Designing a minibinder against tRNA-intron lyase

The target is tRNA-intron lyase from Euplotes crassus, possibly a single domain of it.

Target sequence: MEESKDLPEMDLSETEFSVVNSQMVFTSIPIYKHLSSMRLVPQSVGTPCSSKSQSYQLGPPFVLDSFSLRLIVEHSLLDNLLCEKISLKLAQEKNPRKEGSVGYTEEPEYTEDPTCIQKKGTPQDNCCNPWADSYCLKYEIFKDLYNRGLYCTNGLKYGADFLVYKGDPNLFHSEYMVKVVDLSQSLGIRELVALERVAKLTRKIARLGYVDSDRTVKYIQVEHYLLKES

Starting binder: MLTLELFGGEIDRLSIYEGKDKYFLVFYRPKGSDYVRALPAKSDDKLRGRIAVPIEDIDEISEEELEEIAEEIEELAEEEEE

Modelled complex:
């Protein structure tokens, strides 16, 4: 007798979502709860009604960021059918065949790209990864933060790449801001000062995230130097 | 801008001193070292390739030493703008 996982059962045949700007847009509350149970953080973008109930603060539609979506696909965090559907929609977005097409037949056949897509029926080997030929430093840092058991949200409004939480962002304030840097490139002092000032004003810890030459993710804390009392 | 070439090793912390107007000093301690480096910087990148003035103990830097470093940064900036 095998103990099953405690995750709720999802109805994949009725899962509706779209991919816009490499982000997953959906309205399913069961999917929202399932993603949240995995420490992914979908964001509400709808205008909530004036309900007094605090349990409905943020309702559908929801948007899941592109790094979370990539993590799901690359690490098979959802079932194979859903992951394959996500991958197909991502590929269609990046290579739109035609816009404004009006009921005419076109594309002869296509698809068996022998170098990129090996099989769609068995995604166990991840050969249909839309990101197979791309390296993204910000994603490497996102993945490291996720693997450390942390929660991340977009940090753009704070001049950072990520806001980082030790617990559910609906229940906890973010503890630090992470700015991703490529140490093989230049980083201006103005940007460092701005990051530290925002972190201080918002009572967060400023950190730079980078990938070292041994391919490990590391962090540098940025703080203000104070003169000693005379 | 800062690069790995300016650090000389792995670090886990940067401290920024804001000096006169548009000059900054960036302090850090390379892992395993007995010293702290002070790296002069401006809002533009024209001075990033210059040699930092090593300071062995950043917690012991006096205000006089900081002003000497800031003056040195200003001198270097004037040479670069020629």
């Amino acid at each position: 007798m095998e103990e099953s996982k405690d995750l709720p059962e999802m109805d994949l045949s009725e899962t509706e979502f779209s991919v816009v700007n490499s982000q997953m847009v959906f309205t399913s509350i069961p999917i929202y709860k399932h993603l949240s149970s995995m420490r992914l953080v979908p964001q509400s973008v709808g205008t909530p009604c004036s309900s007094k109930s605090q349990s409905y603060q943020l309702g559908p539609p929801f948007v899941l960021d592109s790094f979370s979506l990539r993590l799901i696909v690359e690490h098979s965090l959802l079932d194979n059918l859903l992951c394959e559907k996500i991958s197909l929609k991502l590929a269609q977005e990046k290579n739109p065949r035609k816009e404004g097409s009006v009921g005419y037949t076109e594309e002869p056949e296509y698809t068996e790209d022998p170098t990129c897509i090996q099989k769609k029926g068995t995604p166990q080997d991840n050969c249909c990864n839309p990101w197979a030929d791309s390296y993204c430093l910000k994603y490497e840092i996102f993945k490291d933060l996720y693997n450390r058991g942390l929660y991340c949200t977009n940090g753009l409004k704070y001049g950072a790449d990520f806001l980082v939480y030790k617990g559910d962002p609906n229940l906890f304030h973010s503890e630090y801001m992470v700015k991703v840097v490529d140490l093989s490139q230049s980083l201006g002092i103005r940007e460092l000062v701005a990051l530290e000032r925002v972190a201080k004003l918002t009572r967060k810890i400023a950190r730079l995230g980078y990938v070292d030459s041994d391919r490990t993710v590391k962090y540098i804390q940025v703080e203000h130097y104070l003169l000693k009392e005379s | 801008m800062l690069t790995l070439e300016l650090f000389g090793g792995e670090i886990d912390r940067l401290s920024i001193y804001e000096g006169k107007d548009k000059y900054f000093l960036v302090f850090y301690r390379p892992k395993g070292s007995d010293y702290v480096r002070a790296l002069p910087a401006k809002s533009d990148d024209k001075l990033r390739g210059r040699i930092a003035v090593p300071i062995e103990d950043i917690d012991e830097i006096s205000e006089e030493e900081l002003e000497e470093i800031a003056e040195e940064i200003e001198e270097l900036a004037e040479e670069e703008e020629e």

All structures and binding effects here are predictions rather than measurements, and they may be mistaken.

The first trial, E18N+F27W+D59E, is predicted to weaken binding. In the starting binder, Glu18 forms a salt bridge with target Arg197, Phe27 rests against target Tyr225, and Asp59 grazes target Lys228. Asparagine cannot keep the charge pair, and tryptophan needs more room than phenylalanine. The mutant has no reliable modelled placement, however, so these explanations remain guesses.

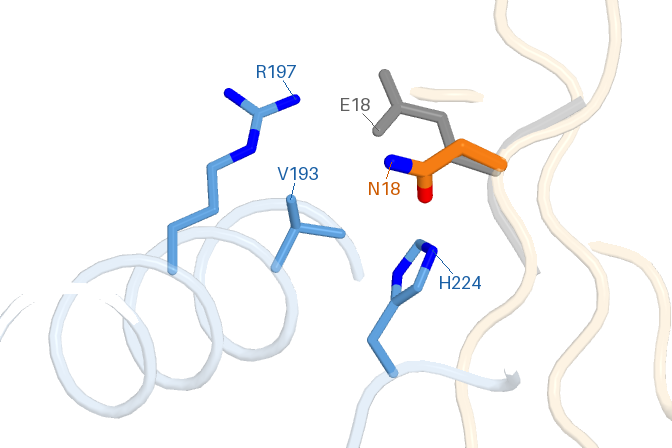
E18N near target Val193, Arg197 and His224, with the old side chain in gray, the new one in orange and target residues in blue. These views use one predicted model apiece and draw its polar contacts as dashes; only those that persist from model to model count as bonds in the text.

Trial 2, I11V+K22G+S43K+D45E, is predicted to strengthen binding greatly. The binder shifts, and its loop residue 45, which only brushed target Gly188, now makes a backbone hydrogen bond with target Ile189. Binder Met1 and Leu2 also gain contacts. Val11 lies against target Ile220 as isoleucine did, position 22 stays clear of the target, and Lys43 touches target Arg190 less than serine did. The added backbone bonding may help, but no single mutation can be credited. This design becomes the running best.

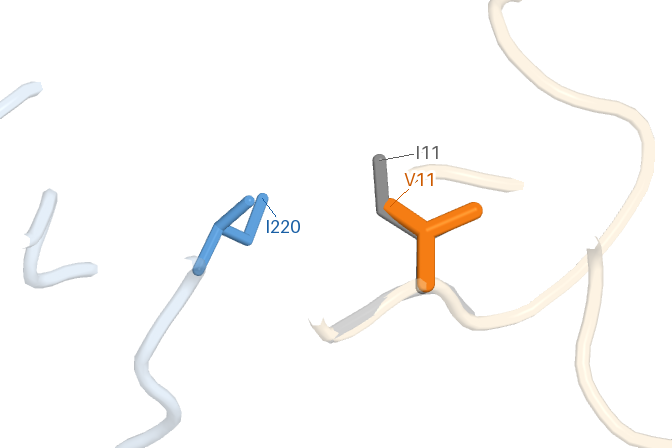
I11V beside target Ile220.

In trial 3, E10N+F24S+F27D+E45A, predicted binding weakens sharply. Binder residue 10 loses its salt bridge to target Lys218. Two phenylalanines on the binder's second strand give way to small polar residues, ending contacts from position 24 to target Ile189 and Val193 and from position 27 to target Tyr225. Ala45 keeps the backbone bond, so lost hydrophobic cover and charge pairing are the likelier causes.

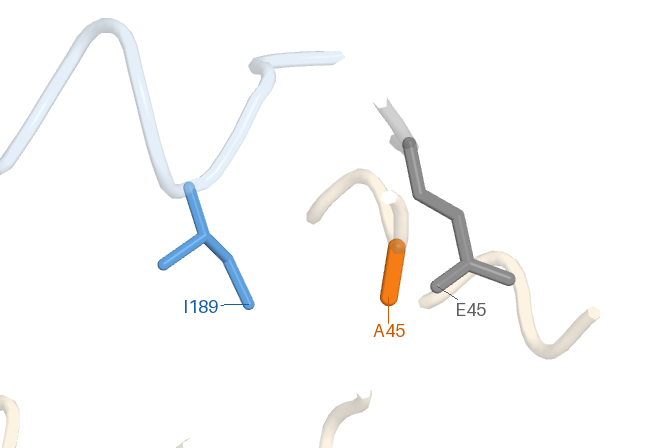
E45A beside target Ile189.

Trial 4 makes E10N+R13T+K46N+I58Y and is expected to weaken binding. The binder's bridge to target Lys218 goes again, and Thr13 touches target Glu223 without arginine's charge pairing. Binder Asn46 loses lysine's hydrogen bond to target Ser186, while Tyr58 still meets target Tyr225 but drops a backbone hydrogen bond. Together, these polar losses plausibly explain the decline.

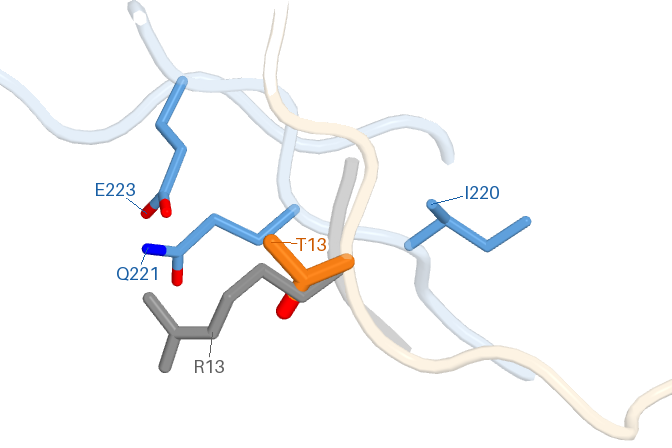
R13T with target Ile220, Gln221 and Glu223.

For trial 5, D12N+E18F+A41M+I58L, the prediction is much weaker binding. Binder positions 12, 41 and 58 keep their contacts. On the first strand, Phe18 trades a salt bridge with target Arg197 for packing against that residue, Val193 and His224. The binder's N-terminus also loses hydrogen bonds to target Asp212 and Ser213. The ring may be a poor substitute for a charge pair, though the contacts hardly explain so large a drop.

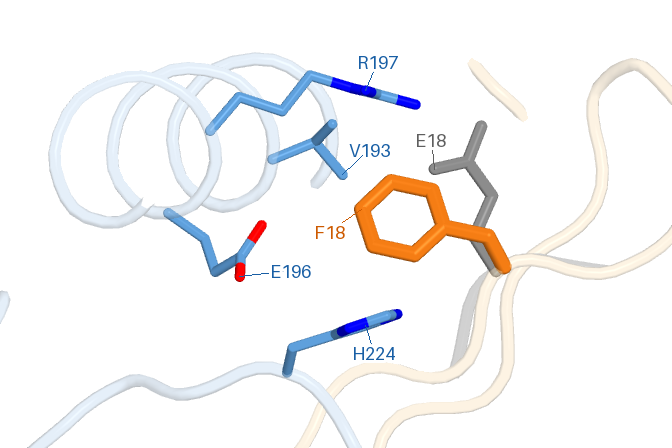
E18F among target Val193, Glu196, Arg197 and His224.

Trial 6, L6Y+L47N+E63L+L66Y, is predicted to weaken binding considerably. Binder Leu47 had packed against target Leu187 and Ile189 and bonded to the Leu187 backbone, whereas asparagine makes no lasting contact in the shifted complex. Binder helix positions 63 and 66 both leave target Leu227, and position 6 loses its faint touch on target Leu187. Uncovering these hydrophobic residues is probably costly.

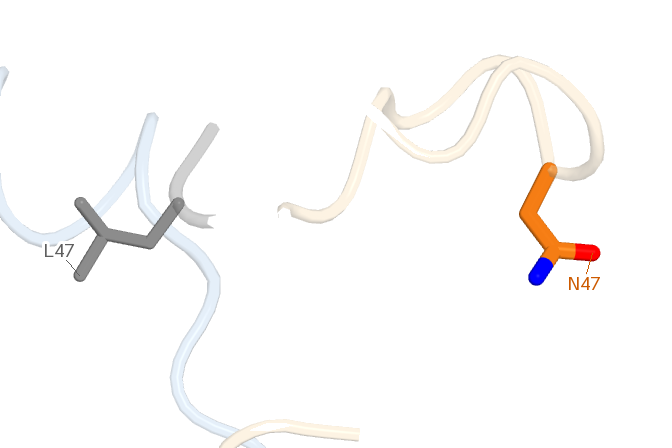
L47N, with the old binder overlaid on the new pose and no target residue near enough to draw.

Trial 7, S15R+K42D+A70I, is predicted to strengthen binding greatly. On the binder's first strand, Arg15 turns serine's hydrogen bond with target Glu223 into a salt bridge and still lies against target Tyr225. On the helix, Ile70 reaches target Leu227, which alanine did not. Binder Asp42 gives up only a glancing contact with target Ile189. The binder also shifts, placing its Leu2 along target Leu187. Charge pairing and hydrophobic packing may both contribute. This becomes the running best, with trial 2's mutations retained.

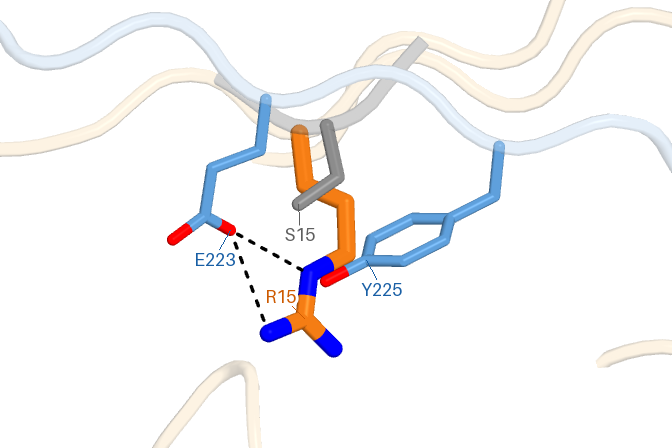
S15R beside target Glu223 and Tyr225.

With T3K+E5K+E82N, trial 8 weakens predicted binding. In the binder's N-terminal loop, residue 3 moves from target Ser184 to Ser186, and residue 5 loses its backbone bond and most of its packing with target Leu183. Binder Leu4 loses its backbone bond there too, while position 82 stays off the interface. The lysines seem to loosen this loop's fit.

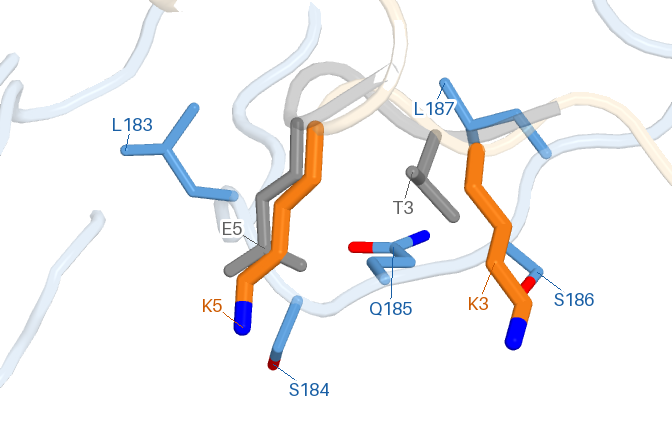
T3K+E5K along target Leu183, Ser184, Gln185, Ser186 and Leu187.

Much weaker binding is predicted for trial 9, T3E+L4I+Y17I. Binder Glu3 leaves target Ser184 and hydrogen bonds to Ser186. Binder Ile4 still touches target Leu183, Leu187 and Tyr210, but lacks leucine's contact with Val181 and backbone bond to Leu183. Binder Ile17 keeps tyrosine's partners, target Tyr225 and Leu227. Isoleucine branches closer to the backbone than leucine, which may fit the hydrophobic patch less well.

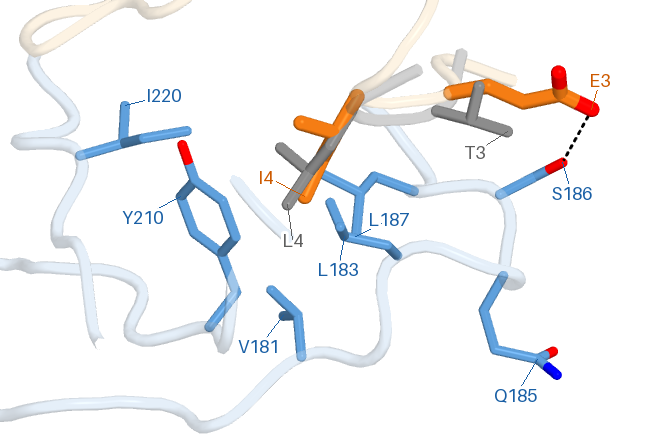
L4I+T3E near target Val181, Leu183, Ser186, Leu187 and Tyr210.

Trial 10, L2A+T3N+Y17F+L25V, is also expected to weaken binding markedly. Binder Ala2 keeps the backbone bond to target Leu187 but loses leucine's packing, and Asn3 only skims the target loop where threonine sat against Ser184. Binder residues 4 and 5 lose contacts with target Leu183. Binder Phe17 retains its partners, and position 25 remains off the interface. A loosened N-terminus is again a reasonable inference.

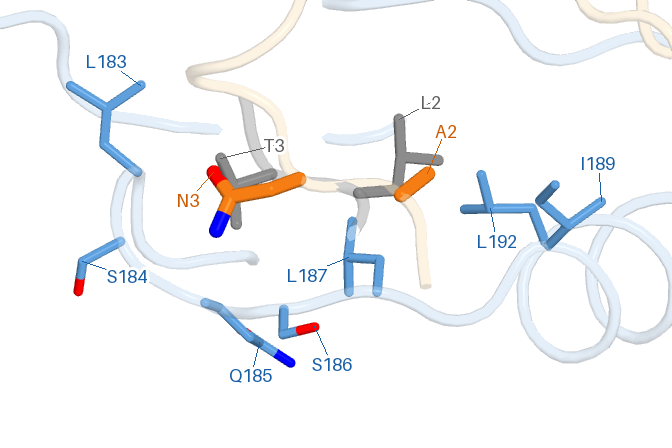
L2A+T3N near target Leu183, Ser184, Ser186 and Leu187.

Trial 11, L14W+F24Y+E45D, brings a large predicted weakening. Binder Trp14 keeps its strand pairing and reaches beyond target Ile220 to Leu187, Leu192 and Leu208. Yet the binder shifts, its Leu2 leaves target Leu187, and Tyr24 loses phenylalanine's contacts with target Ile189 and Arg190. Binder Asp45 preserves glutamate's salt bridge to target Arg190 but not its hydrogen bond to that residue's backbone. The bulky tryptophan may gain contacts at its neighbors' expense.

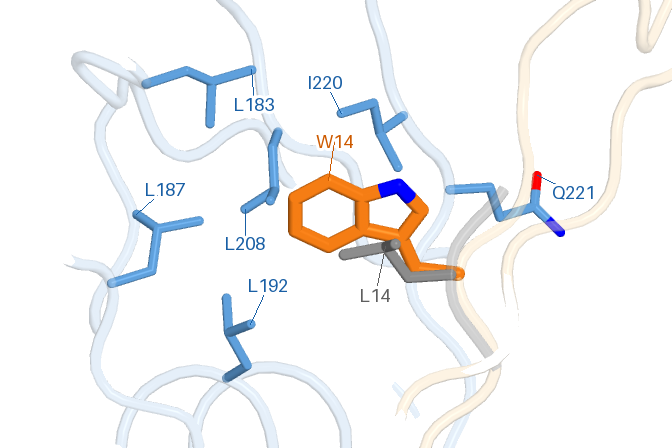
L14W among target Leu183, Leu187, Leu192, Leu208, Ile220 and Gln221.

In trial 12, L4E+L14M+E45D, binding is predicted to weaken substantially. Binder Glu4 abandons the patch of target Val181, Leu183, Leu187 and Tyr210, as one would expect of a charge facing a nonpolar surface. The shorter binder Asp45 loses the bridge to target Arg190 this time. New packing by binder Met14 against target Leu192 and Val222, and by binder Phe7 on the vacated patch, apparently fails to compensate.

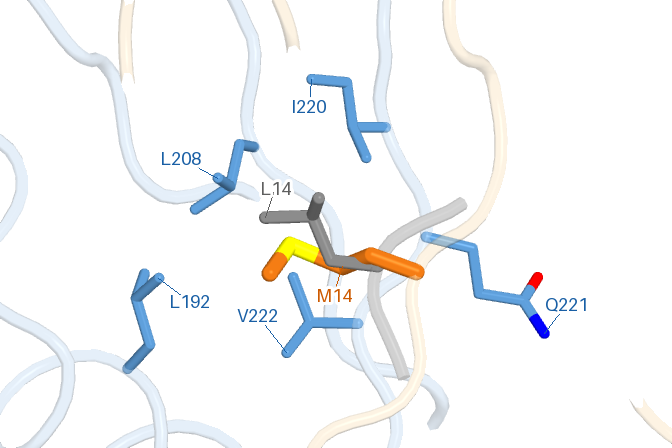
L14M among target Leu192, Leu208, Ile220, Gln221 and Val222.

Trial 13, L2Q+L4I+E5K, is predicted to weaken binding greatly. The binder's N-terminus slides along the target: residue 2 bonds to the backbone of target Ile189 instead of Leu187, residue 4 to Leu187 instead of Leu183, and residue 5 to Ser184 instead of Leu183. Hydrogen bonds survive, but Ile4 leaves the patch that leucine filled, suggesting that the side chains help set this loop's alignment.

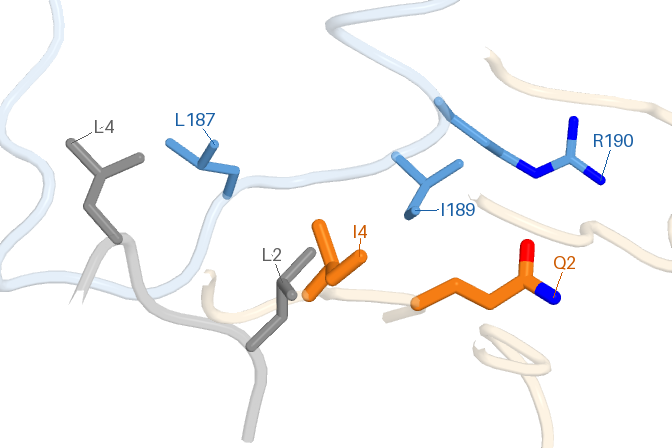
L4I+L2Q near target Leu187, Ile189 and Arg190, with the old binder overlaid on the new pose.

For E5D+Y17Q+E18S+K20Y, trial 14, the expected result is far weaker binding. Binder Asp5 loses the backbone bond to target Leu183. Binder Gln17 still touches target Leu227 but not Tyr225, and Ser18 preserves glutamate's hydrogen bonds while losing contact with target Leu226. Binder residue 20 lets go of target Glu229. The strand stays paired, so thinner side-chain packing may account for part of the loss.

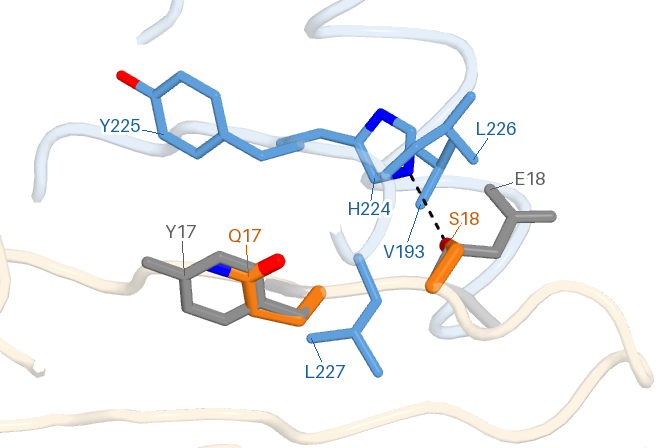
E18S+Y17Q with target Val193, His224, Tyr225, Leu226 and Leu227.

Trial 15, V11I+L14V+E45Q, is predicted to weaken binding sharply. The restored binder Ile11 meets target Ile220 more fully than valine did, and Val14 keeps leucine's contacts. Binder Gln45 still hydrogen bonds to the backbone of target Ile189 and Arg190 but, being neutral, loses the salt bridge. Binder Leu4 also loses some of its hold on target Leu183 and Leu187. Either loss could matter.

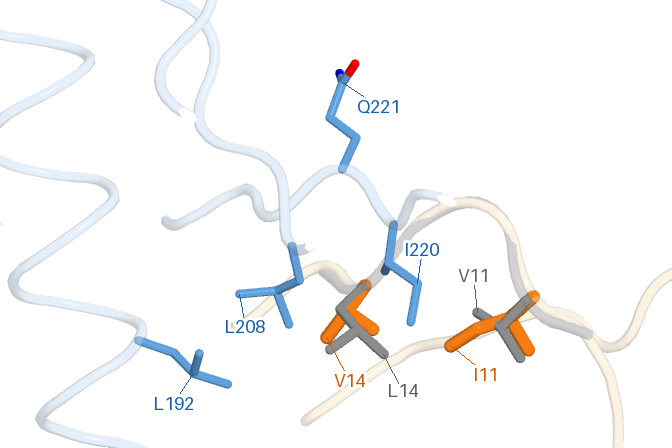
L14V+V11I near target Leu192, Leu208, Ile220 and Gln221.

The best design overall comes from trial 7 and carries I11V+S15R+K22G+K42D+S43K+D45E+A70I. It is predicted to bind far more strongly than the starting binder, with a confidently modelled interface.

Final binder: MLTLELFGGEVDRLRIYEGKDGYFLVFYRPKGSDYVRALPADKDEKLRGRIAVPIEDIDEISEEELEEIIEEIEELAEEEEE

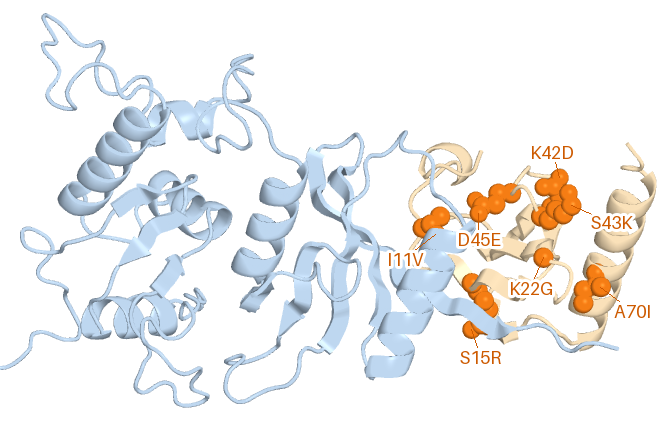
The final complex, with the target in pale blue, the binder in pale orange and side chains that differ from the start as orange spheres.

Because every trial combined mutations, preferences at single positions are inferences. The predictions favor a binder whose residues 12 to 18 pair their backbone with target Gln221, Glu223, Tyr225 and Leu227. Hydrophobic side chains surround this pairing: binder Leu14 on target Ile220, Ile16 on target Ile189, Leu192 and Val193, Phe24 on target Ile189, Tyr17 on target Tyr225 and Leu227, and Ile70 on target Leu227. At the N-terminus, they favor leucines at binder positions 2 and 4 to cover the patch around target Leu183 and Leu187, with Thr3 and Glu5 retained.

The favored charges are complementary: arginines at binder positions 13 and 15 for target Glu223, and glutamates at 10 and 45 for target Lys218 and Arg190. The predictions argue against removing these pairs, putting polar residues on the hydrophobic patches, or disturbing the N-terminal backbone bonds. They also caution against resizing binder Leu14 for extra contacts, since every design that replaced it fared much worse.